Scientist: The target is a bacterial YgiT-type zinc finger domain-containing protein: MKHCSIHGCPGEYFKQVINHLVTMSGKPVIIENVPAEVCQVCGDTLLDIETAEAIEGLLANPGQPVHTVPAYAMPEKAMAA

The starting nanobody, numbered sequentially, is: QVQLQQSGGGLVQAGGSLRLSCAASGRSSRIYEIGWFRQAPGKEREFVGGILGYSSRTTYADSVRGRFTISRDDAKATVYLQMNSLKPEDTAVYYCATLADRVRLSGFGDFDIWGQGTQVTVSS

Co-folded model of the target and the binder:
């Protein structure tokens, strides 16, 4: 295990799989099953370079989505402020 | 292993501007994240600001917010620190830093690859 690299954080990184939200062509896209290291205390999240390169390759040529999720917007009243 | 090459420092009068550059080399990979730090004589190194690769999110220390701007040019694998409205208290050696084999998705923490340092001197 690796100690957290956020200043003042006593945590350690643990390997886990995450969902990663990115913006592609102005739209939100979720990339599922991303291997990552996440600090159990502060939530700092690290990807290895190979994973980051794979994500960018996917975003350049995404193909067909594996499934879709519902998206909701804040009500118009809240956005008018 | 990735190396960071800095340039762009020097002497400037108070109120002036400088742009620092931090270029990555030694690997053909892009820059995902860069932190900027500075160390004035007799003081500890302090965080100035940083940029994250995926989000292009920037953050700045309170002492420089509104005066310094970080940007990047992915084609040149270079990150810039634009320093405006410089004050004598900004005098320091400035360092850029990154992670060798990781990409951080949130926040800025300790780094393991450091540039060589660039002197910035602001005269009153």
């Amino acid at each position: 295990m690796k100690h957290c690299s956020i200043h003042g954080c006593p945590g350690e990184y643990f390997k886990q799989v995450i969902n990663h939200l990115v913006t592609m062509s102005g739209k939100p896209v979720i990339i599922e099953n991303v291997p990552a290291e996440v600090c159990q205390v502060c939530g700092d999240t690290l990807l290895d370079i190979e994973t980051a390169e794979a994500i960018e390759g996917l975003l350049a040529n995404p193909g067909q989505p594996v499934h879709t999720v519902p998206a909701y917007a804040m009500p118009e009243k809240a956005m008018a402020a | 292993q990735v190396q960071l090459q800095q340039s762009g420092g020097g002497l400037v009068q108070a109120g002036g501007s400088l742009r620092l550059s931090c270029a990555a080399s030694g690997r053909s990979s892009r820059i995902y994240e860069i932190g900027w730090f500075r160390q004035a004589p007799g003081k500890e190194r302090e965080f100035v600001g940083g940029i994250l690769g995926y989000s292009s999110r920037t953050t700045y220390a309170d002492s420089v917010r509104g005066r310094f701007t970080i940007s990047r040019d992915d084609a040149k694998a270079t990150v810039y620190l634009q320093m405006n409205s410089l004050k004598p208290e900004d005098t320091a050696v400035y360092y850029c830093a990154t992670l060798a084999d990781r990409v951080r998705l949130s926040g800025f923490g300790d780094f393991d690859i450091w540039g060589q340092g660039t002197q910035v001197t602001v005269s009153s």

Colleague: All structures and outcomes here are computed predictions, unverified by measurement.

Scientist: What is the effect on affinity of giving the binder tyrosine in place of Arg30, glycine in place of Ala100 and aspartate in place of Arg102?

Colleague: Strongly negative, as predicted, with no reliable pose. Arg30 in CDR1 and Arg102 in CDR3 pair with the target's Glu56 and Glu37, so removing both positive charges plausibly hurts.

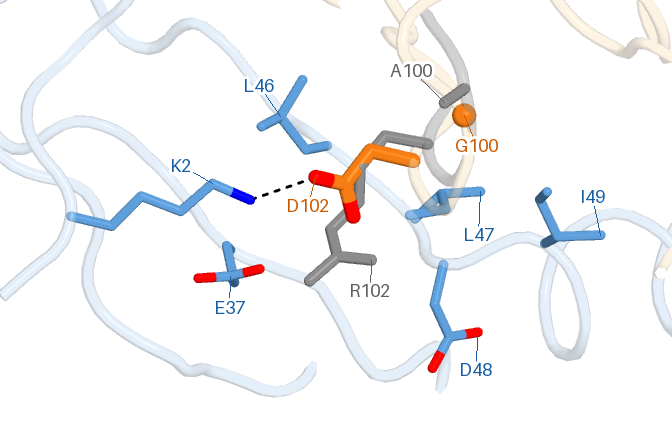
Aspartate 102 and glycine 100 near target Glu37, Leu46 and Ile49, with old side chains gray, new ones orange and target residues blue. Each close-up shows one of several predicted models, with close polar atoms joined by dashes; only those that persist from model to model count as bonds in the text.

Scientist: Is histidine in place of Tyr32, serine in place of Tyr54 and tryptophan in place of Val103 an upgrade or a downgrade?

Colleague: A large predicted downgrade, without a trustworthy pose. Both tyrosines rest on the target's helix, which smaller residues may cover poorly. Tryptophan might crowd the backbone bond to target Leu47.

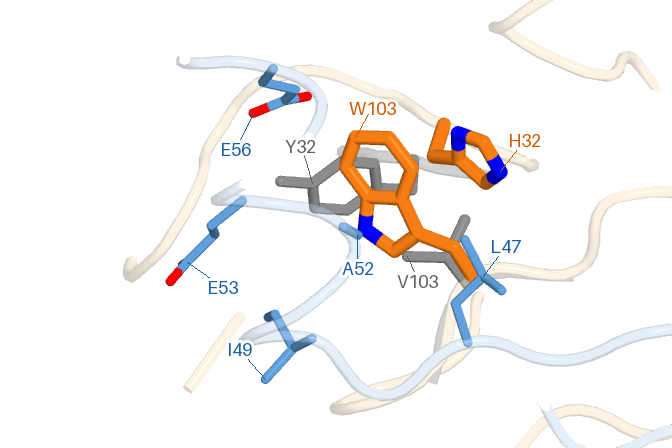
Tryptophan 103 and histidine 32 near target Leu47, Ile49 and Ala52.

Scientist: How does isoleucine in place of Ser55, asparagine in place of Ser106 and glutamate in place of Gly109 rank?

Colleague: Far above the start in predicted binding, so this becomes the working design. Isoleucine in CDR2 reaches target Val22, and glutamate in CDR3 lies against target Ile6, while asparagine only grazes the surface. Added nonpolar contact may help, as may a new bridge from binder Arg72 to target Glu56.

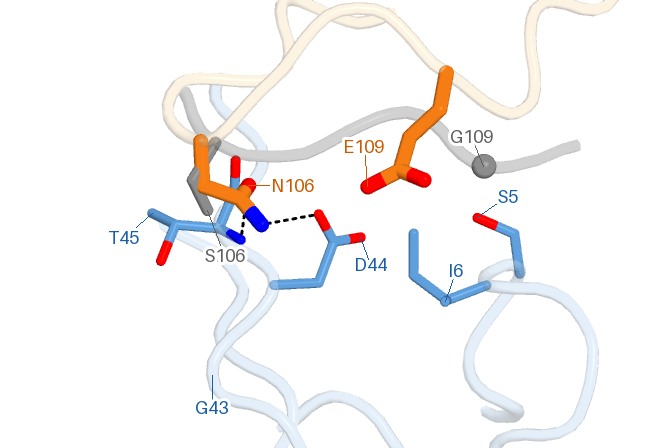
Asparagine 106 and glutamate 109 near target Ile6, Gly43 and Thr45.

Scientist: Would binding suffer with proline in place of Leu99, phenylalanine in place of Arg104 and phenylalanine in place of Glu109?

Colleague: Yes, severely; the prediction finds no dependable pose. Arg104 bonds to target Ser5 and pairs with Asp44, and phenylalanine can do neither. Proline may also distort CDR3.

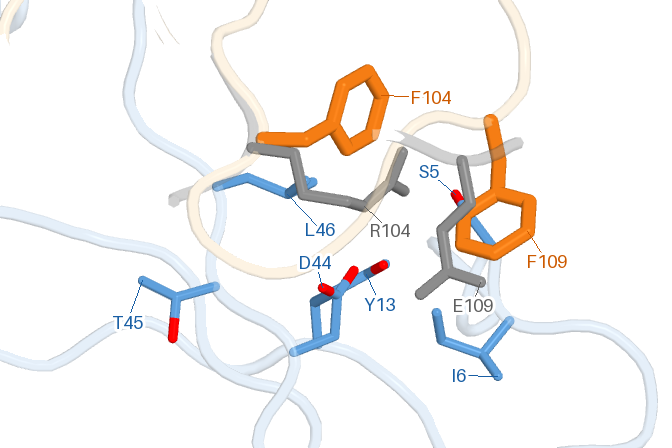
Phenylalanines 104 and 109 near target Ser5, Ile6 and Asp44.

Scientist: What is the effect of phenylalanine in place of Tyr32, glutamine in place of Arg102 and glycine in place of Glu109?

Colleague: Negative, in the prediction. Without the hydroxyl, position 32 loses its hydrogen bond to target Glu56. Glutamine trades the salt bridge to target Glu37 for hydrogen bonds, and glycine nearly leaves target Ile6. Any could contribute.

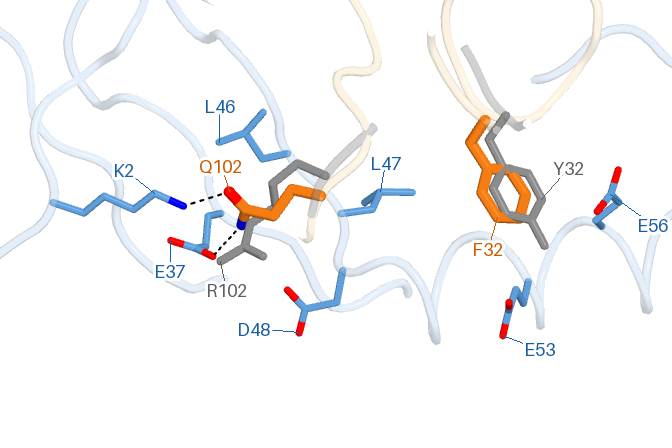
Glutamine 102 and phenylalanine 32 near target Glu37 and Glu56.

Scientist: Upgrade or downgrade with methionine in place of Arg27 and tyrosine in place of Asp110?

Colleague: Neither; a predicted sideways move, which is not kept. Arg27 in CDR1 hardly reaches the target. Tyrosine exchanges a bond to the backbone of target His7 for packing against Ile6 and His7, perhaps an even trade.

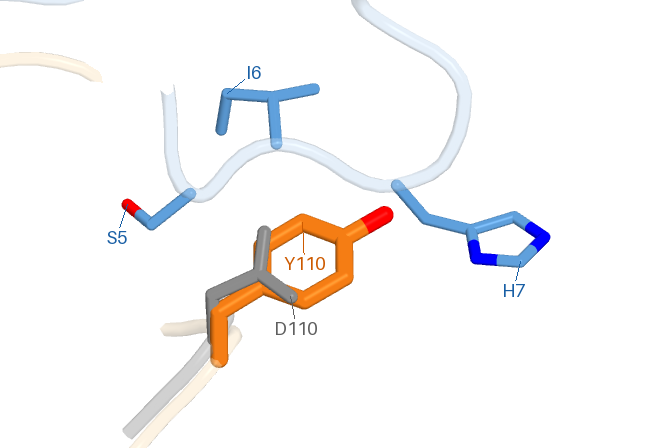
Tyrosine 110 near target Ser5, Ile6 and His7.

Scientist: Where does glycine in place of Tyr54 with methionine in place of Arg104 rank?

Colleague: Far below the working design, with no credible predicted pose. Glycine removes a ring that bonds to target His20 and covers target Ile55 and Glu56. Methionine is long like arginine but cannot pair with target Asp44.

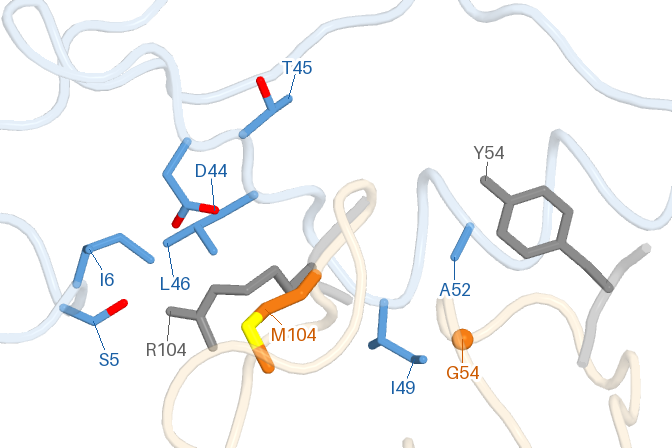
Methionine 104 and glycine 54 near target Asp44, Leu46 and Ala52.

Scientist: Would binding suffer with threonine in place of Arg30 and arginine in place of Tyr32?

Colleague: No, it is expected to hold steady, and the working design stays. Both positions lose their bonds to target Glu56, but binder Ile31 settles against that helix, possibly compensating.

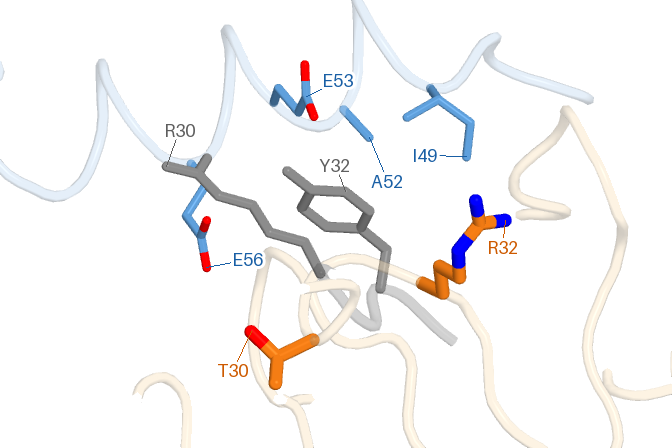
Arginine 32 and threonine 30 near target Ile49 and Glu56.

Scientist: What is the effect of lysine in place of Tyr32, aspartate in place of Ile55 and glycine in place of Asn106?

Colleague: Negative, by prediction. Lysine forms a salt bridge with target Glu56 but covers less helix, and glycine loses only faint contacts. Aspartate scarcely reaches target Val22, a greasy spot that probably disfavors charge.

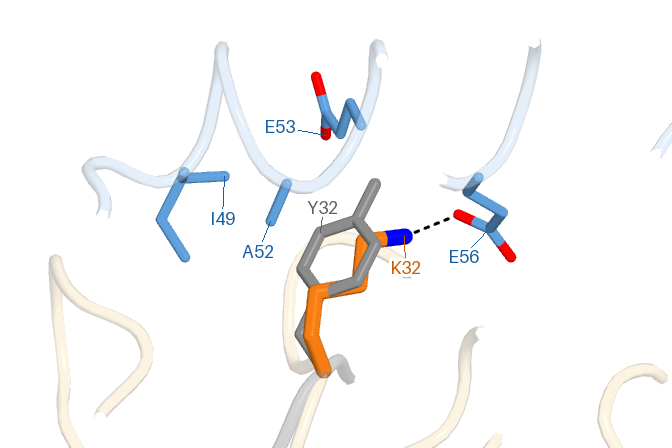
Lysine 32 near target Glu53 and Glu56.

Scientist: Is lysine in place of Tyr32 with isoleucine in place of Leu105 an upgrade or a downgrade?

Colleague: A predicted upgrade, and both replacements carry forward. Lysine again pairs with target Glu56, while isoleucine keeps leucine's contacts with target His20, Thr45 and Leu47. CDR2 also gains contacts, including binder Arg57 with the backbone of target Leu21. The previous step's loss therefore seems to reflect lysine's companions.

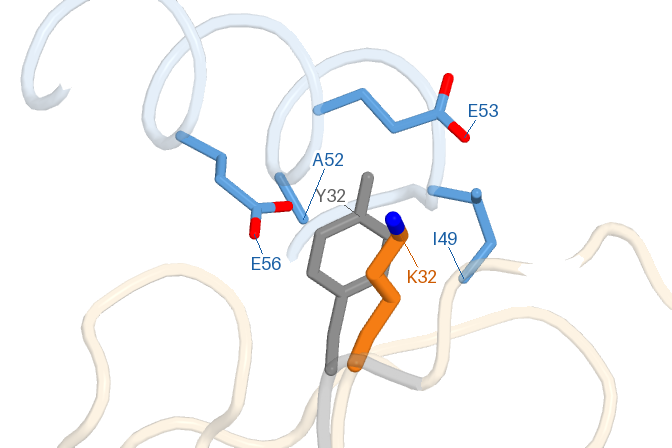
Lysine 32 near target Ala52, Glu53 and Glu56.

Scientist: How about the rank of lysine in place of Tyr54, isoleucine in place of Val103 and arginine in place of Ile105?

Colleague: Far below the working design; no convincing pose is predicted. Positions 54 and 105 both lie against target His20 and Leu47, where two positive charges probably fit badly.

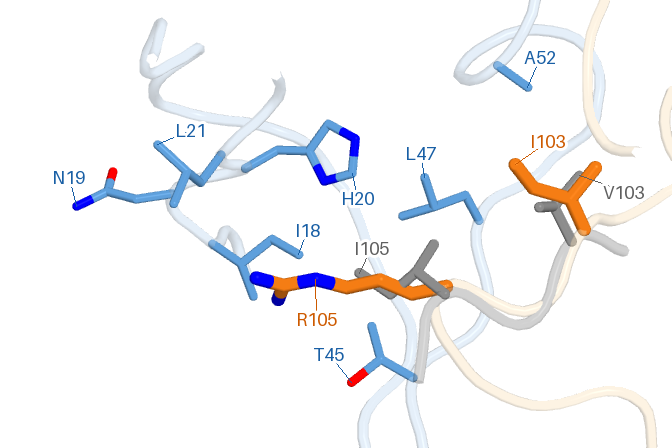
Arginine 105 and isoleucine 103 near target His20, Thr45 and Leu47.

Scientist: Would binding suffer with serine in place of Ile55 and leucine in place of Ile105?

Colleague: Yes, it is predicted to weaken. Leucine keeps the same partners, whereas little serine loses target Val22 and Leu59. That nonpolar patch is the likelier cause, though the replacements come together.

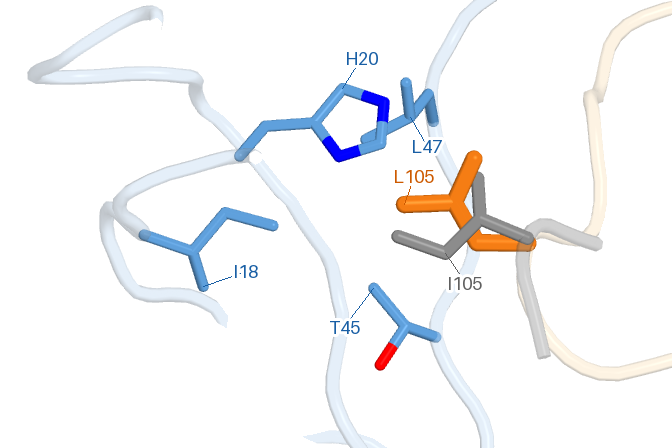
Leucine 105 near target His20, Thr45 and Leu47.

Scientist: What is the effect of histidine in place of Tyr54, serine in place of Asp101 and histidine in place of Asn106?

Colleague: Negative, as modelled. Histidine 54 still bonds to target His20 but no longer covers Leu47 or Glu56, suggesting that ring size matters. Histidine 106 loses target Asp44, and position 101 remains peripheral.

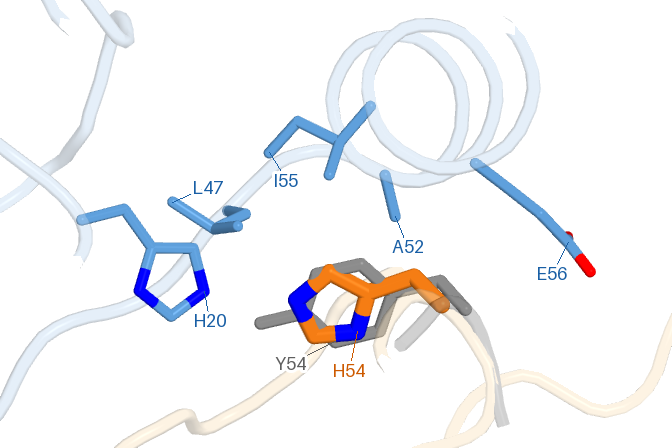
Histidine 54 near target His20, Leu47 and Glu56.

Scientist: Upgrade or downgrade with aspartate in place of Ser28, arginine in place of Lys32 and proline in place of Arg104?

Colleague: A steep predicted downgrade, with no secure pose. Ser28 has no lasting contact and position 32 stays positive, so suspicion falls on proline, which cannot bridge to target Asp44 and constrains the backbone.

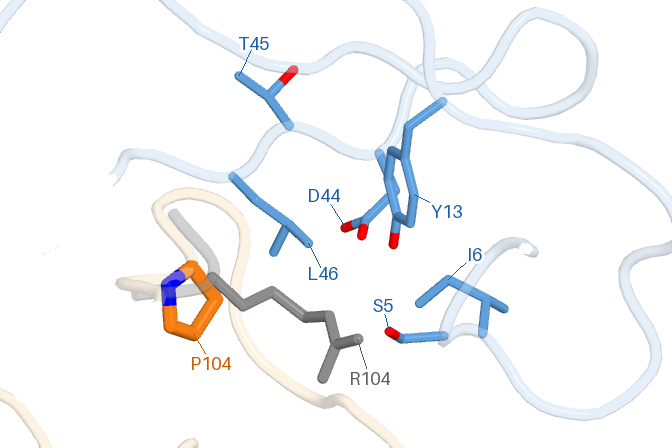
Proline 104 near target Ser5, Asp44 and Leu46.

Scientist: Where does lysine in place of Arg30, isoleucine in place of Val103 and histidine in place of Arg104 rank?

Colleague: Far below the working design in predicted binding. Lysine gains target Glu56 and isoleucine gains Ile49. Histidine, shorter and mostly neutral, hydrogen-bonds to target Asp44 but loses the salt bridge, Ser5 and Ile6, which may outweigh those gains.

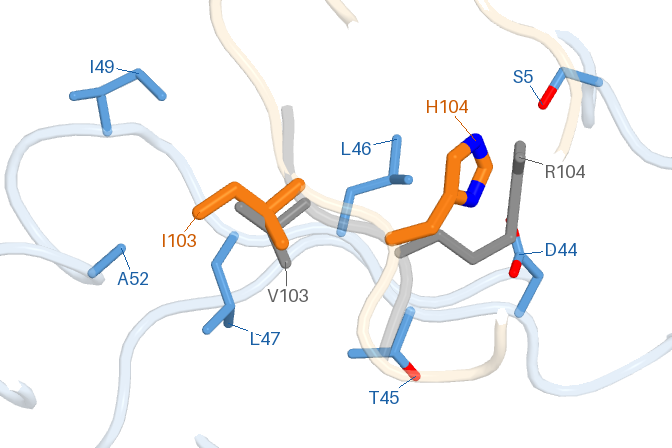
Histidine 104 and isoleucine 103 near target Asp44, Leu46 and Ile49.

Scientist: Would binding suffer with leucine in place of Tyr54, arginine in place of Leu99 and serine in place of Asn106?

Colleague: Yes, heavily, the prediction says. Leucine still meets the target's helix but loses His20 and Leu47. Serine keeps the bond to target Thr45. Arginine finds no steady target partner and might disturb the base of CDR3.

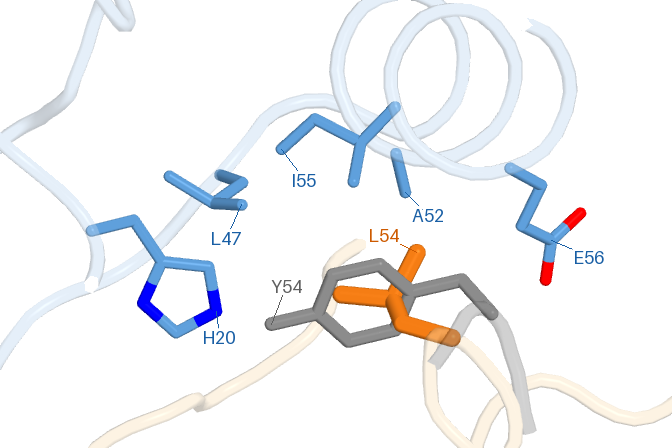
Leucine 54 near target His20, Leu47 and Ile55.

Scientist: What is the effect of leucine in place of Arg57, tyrosine in place of Ile105 and phenylalanine in place of Asp110?

Colleague: Strongly negative, as computed. Positions 57 and 110 lose their bonds to the backbone of target Leu21 and His7. Tyrosine bonds to Leu21 itself but leaves Leu47, perhaps being too bulky there.

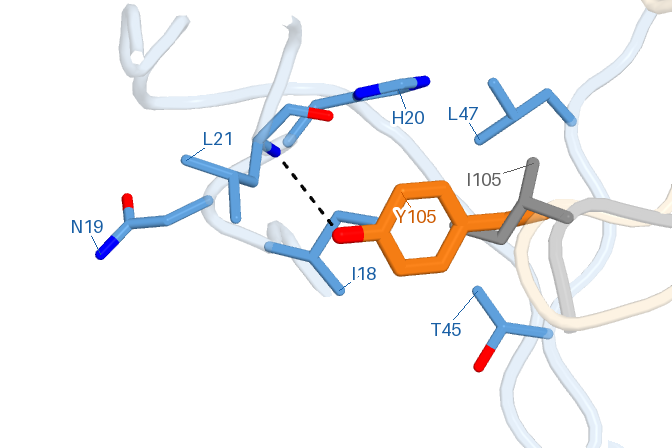
Tyrosine 105 near target His20, Leu21 and Leu47.

Scientist: Is lysine in place of Arg102, histidine in place of Arg104 and glycine in place of Asp110 an upgrade or a downgrade?

Colleague: A predicted downgrade. Lysine pairs with target Glu37 and Asp48 but nears the like-charged Lys2. Histidine retains only target Leu46, and glycine gives up His7, so CDR3's grip probably loosens.

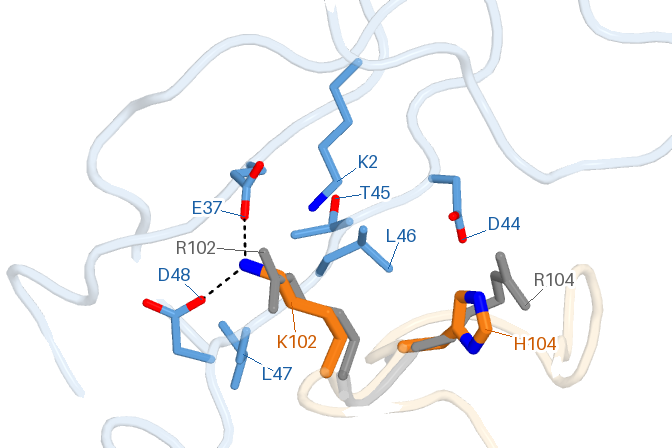
Lysine 102 and histidine 104 near target Lys2, Glu37 and Leu46.

Scientist: How does valine in place of Ile31, leucine in place of Gly53 and aspartate in place of Leu99 rank?

Colleague: Above the working design in predicted binding, so all three stay. They hardly meet the target, and their contacts don't explain the gain. Elsewhere, binder Asp110 bonds to target Ser5 and repulsion between binder Asp74 and target Glu56 disappears, though Arg72 and Arg102 on the binder lose salt bridges.

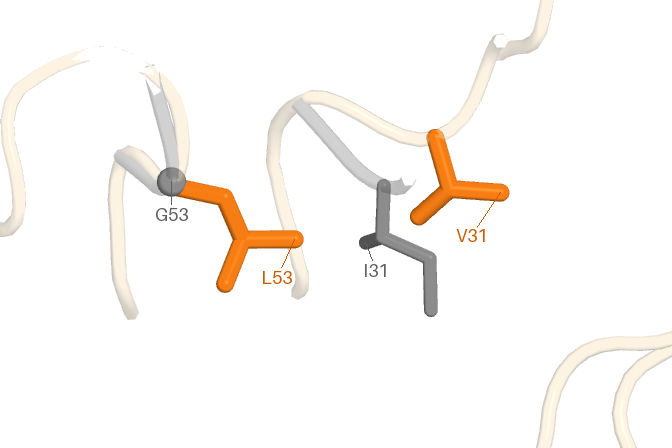
Leucine 53 and valine 31, with no target residue close enough to draw.

Scientist: Which design is best overall?

Colleague: That last one, predicted to bind far better than the start: QVQLQQSGGGLVQAGGSLRLSCAASGRSSRVKEIGWFRQAPGKEREFVGGILLYISRTTYADSVRGRFTISRDDAKATVYLQMNSLKPEDTAVYYCATDADRVRINGFEDFDIWGQGTQVTVSS

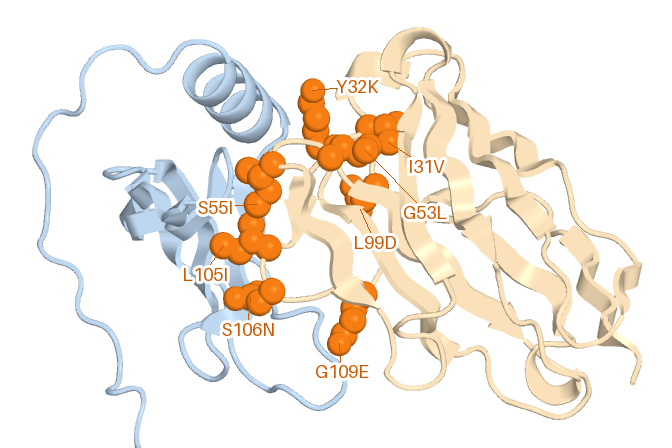
The final complex, with the target pale blue, the binder pale orange and changed side chains as orange spheres.

Scientist: What does this target want from a binder?

Colleague: The predictions favor a CDR3 whose backbone pairs with target Thr45 and Leu47 through positions 105 and 103, with an aliphatic side chain at 105 and arginine at 104 reaching target Asp44 and Ser5. In CDR2 they favor tyrosine at 54, spanning target His20 and the helix, and isoleucine at 55 against target Val22 and Leu59. Lysine at 32 suits target Glu56, while binder Arg57, Asn106 and Asp110 add hydrogen bonds.

They argue against replacing Arg104 or Tyr54, making 55 polar, or putting bulk or charge at 105. Because replacements always come in groups, each preference remains an inference.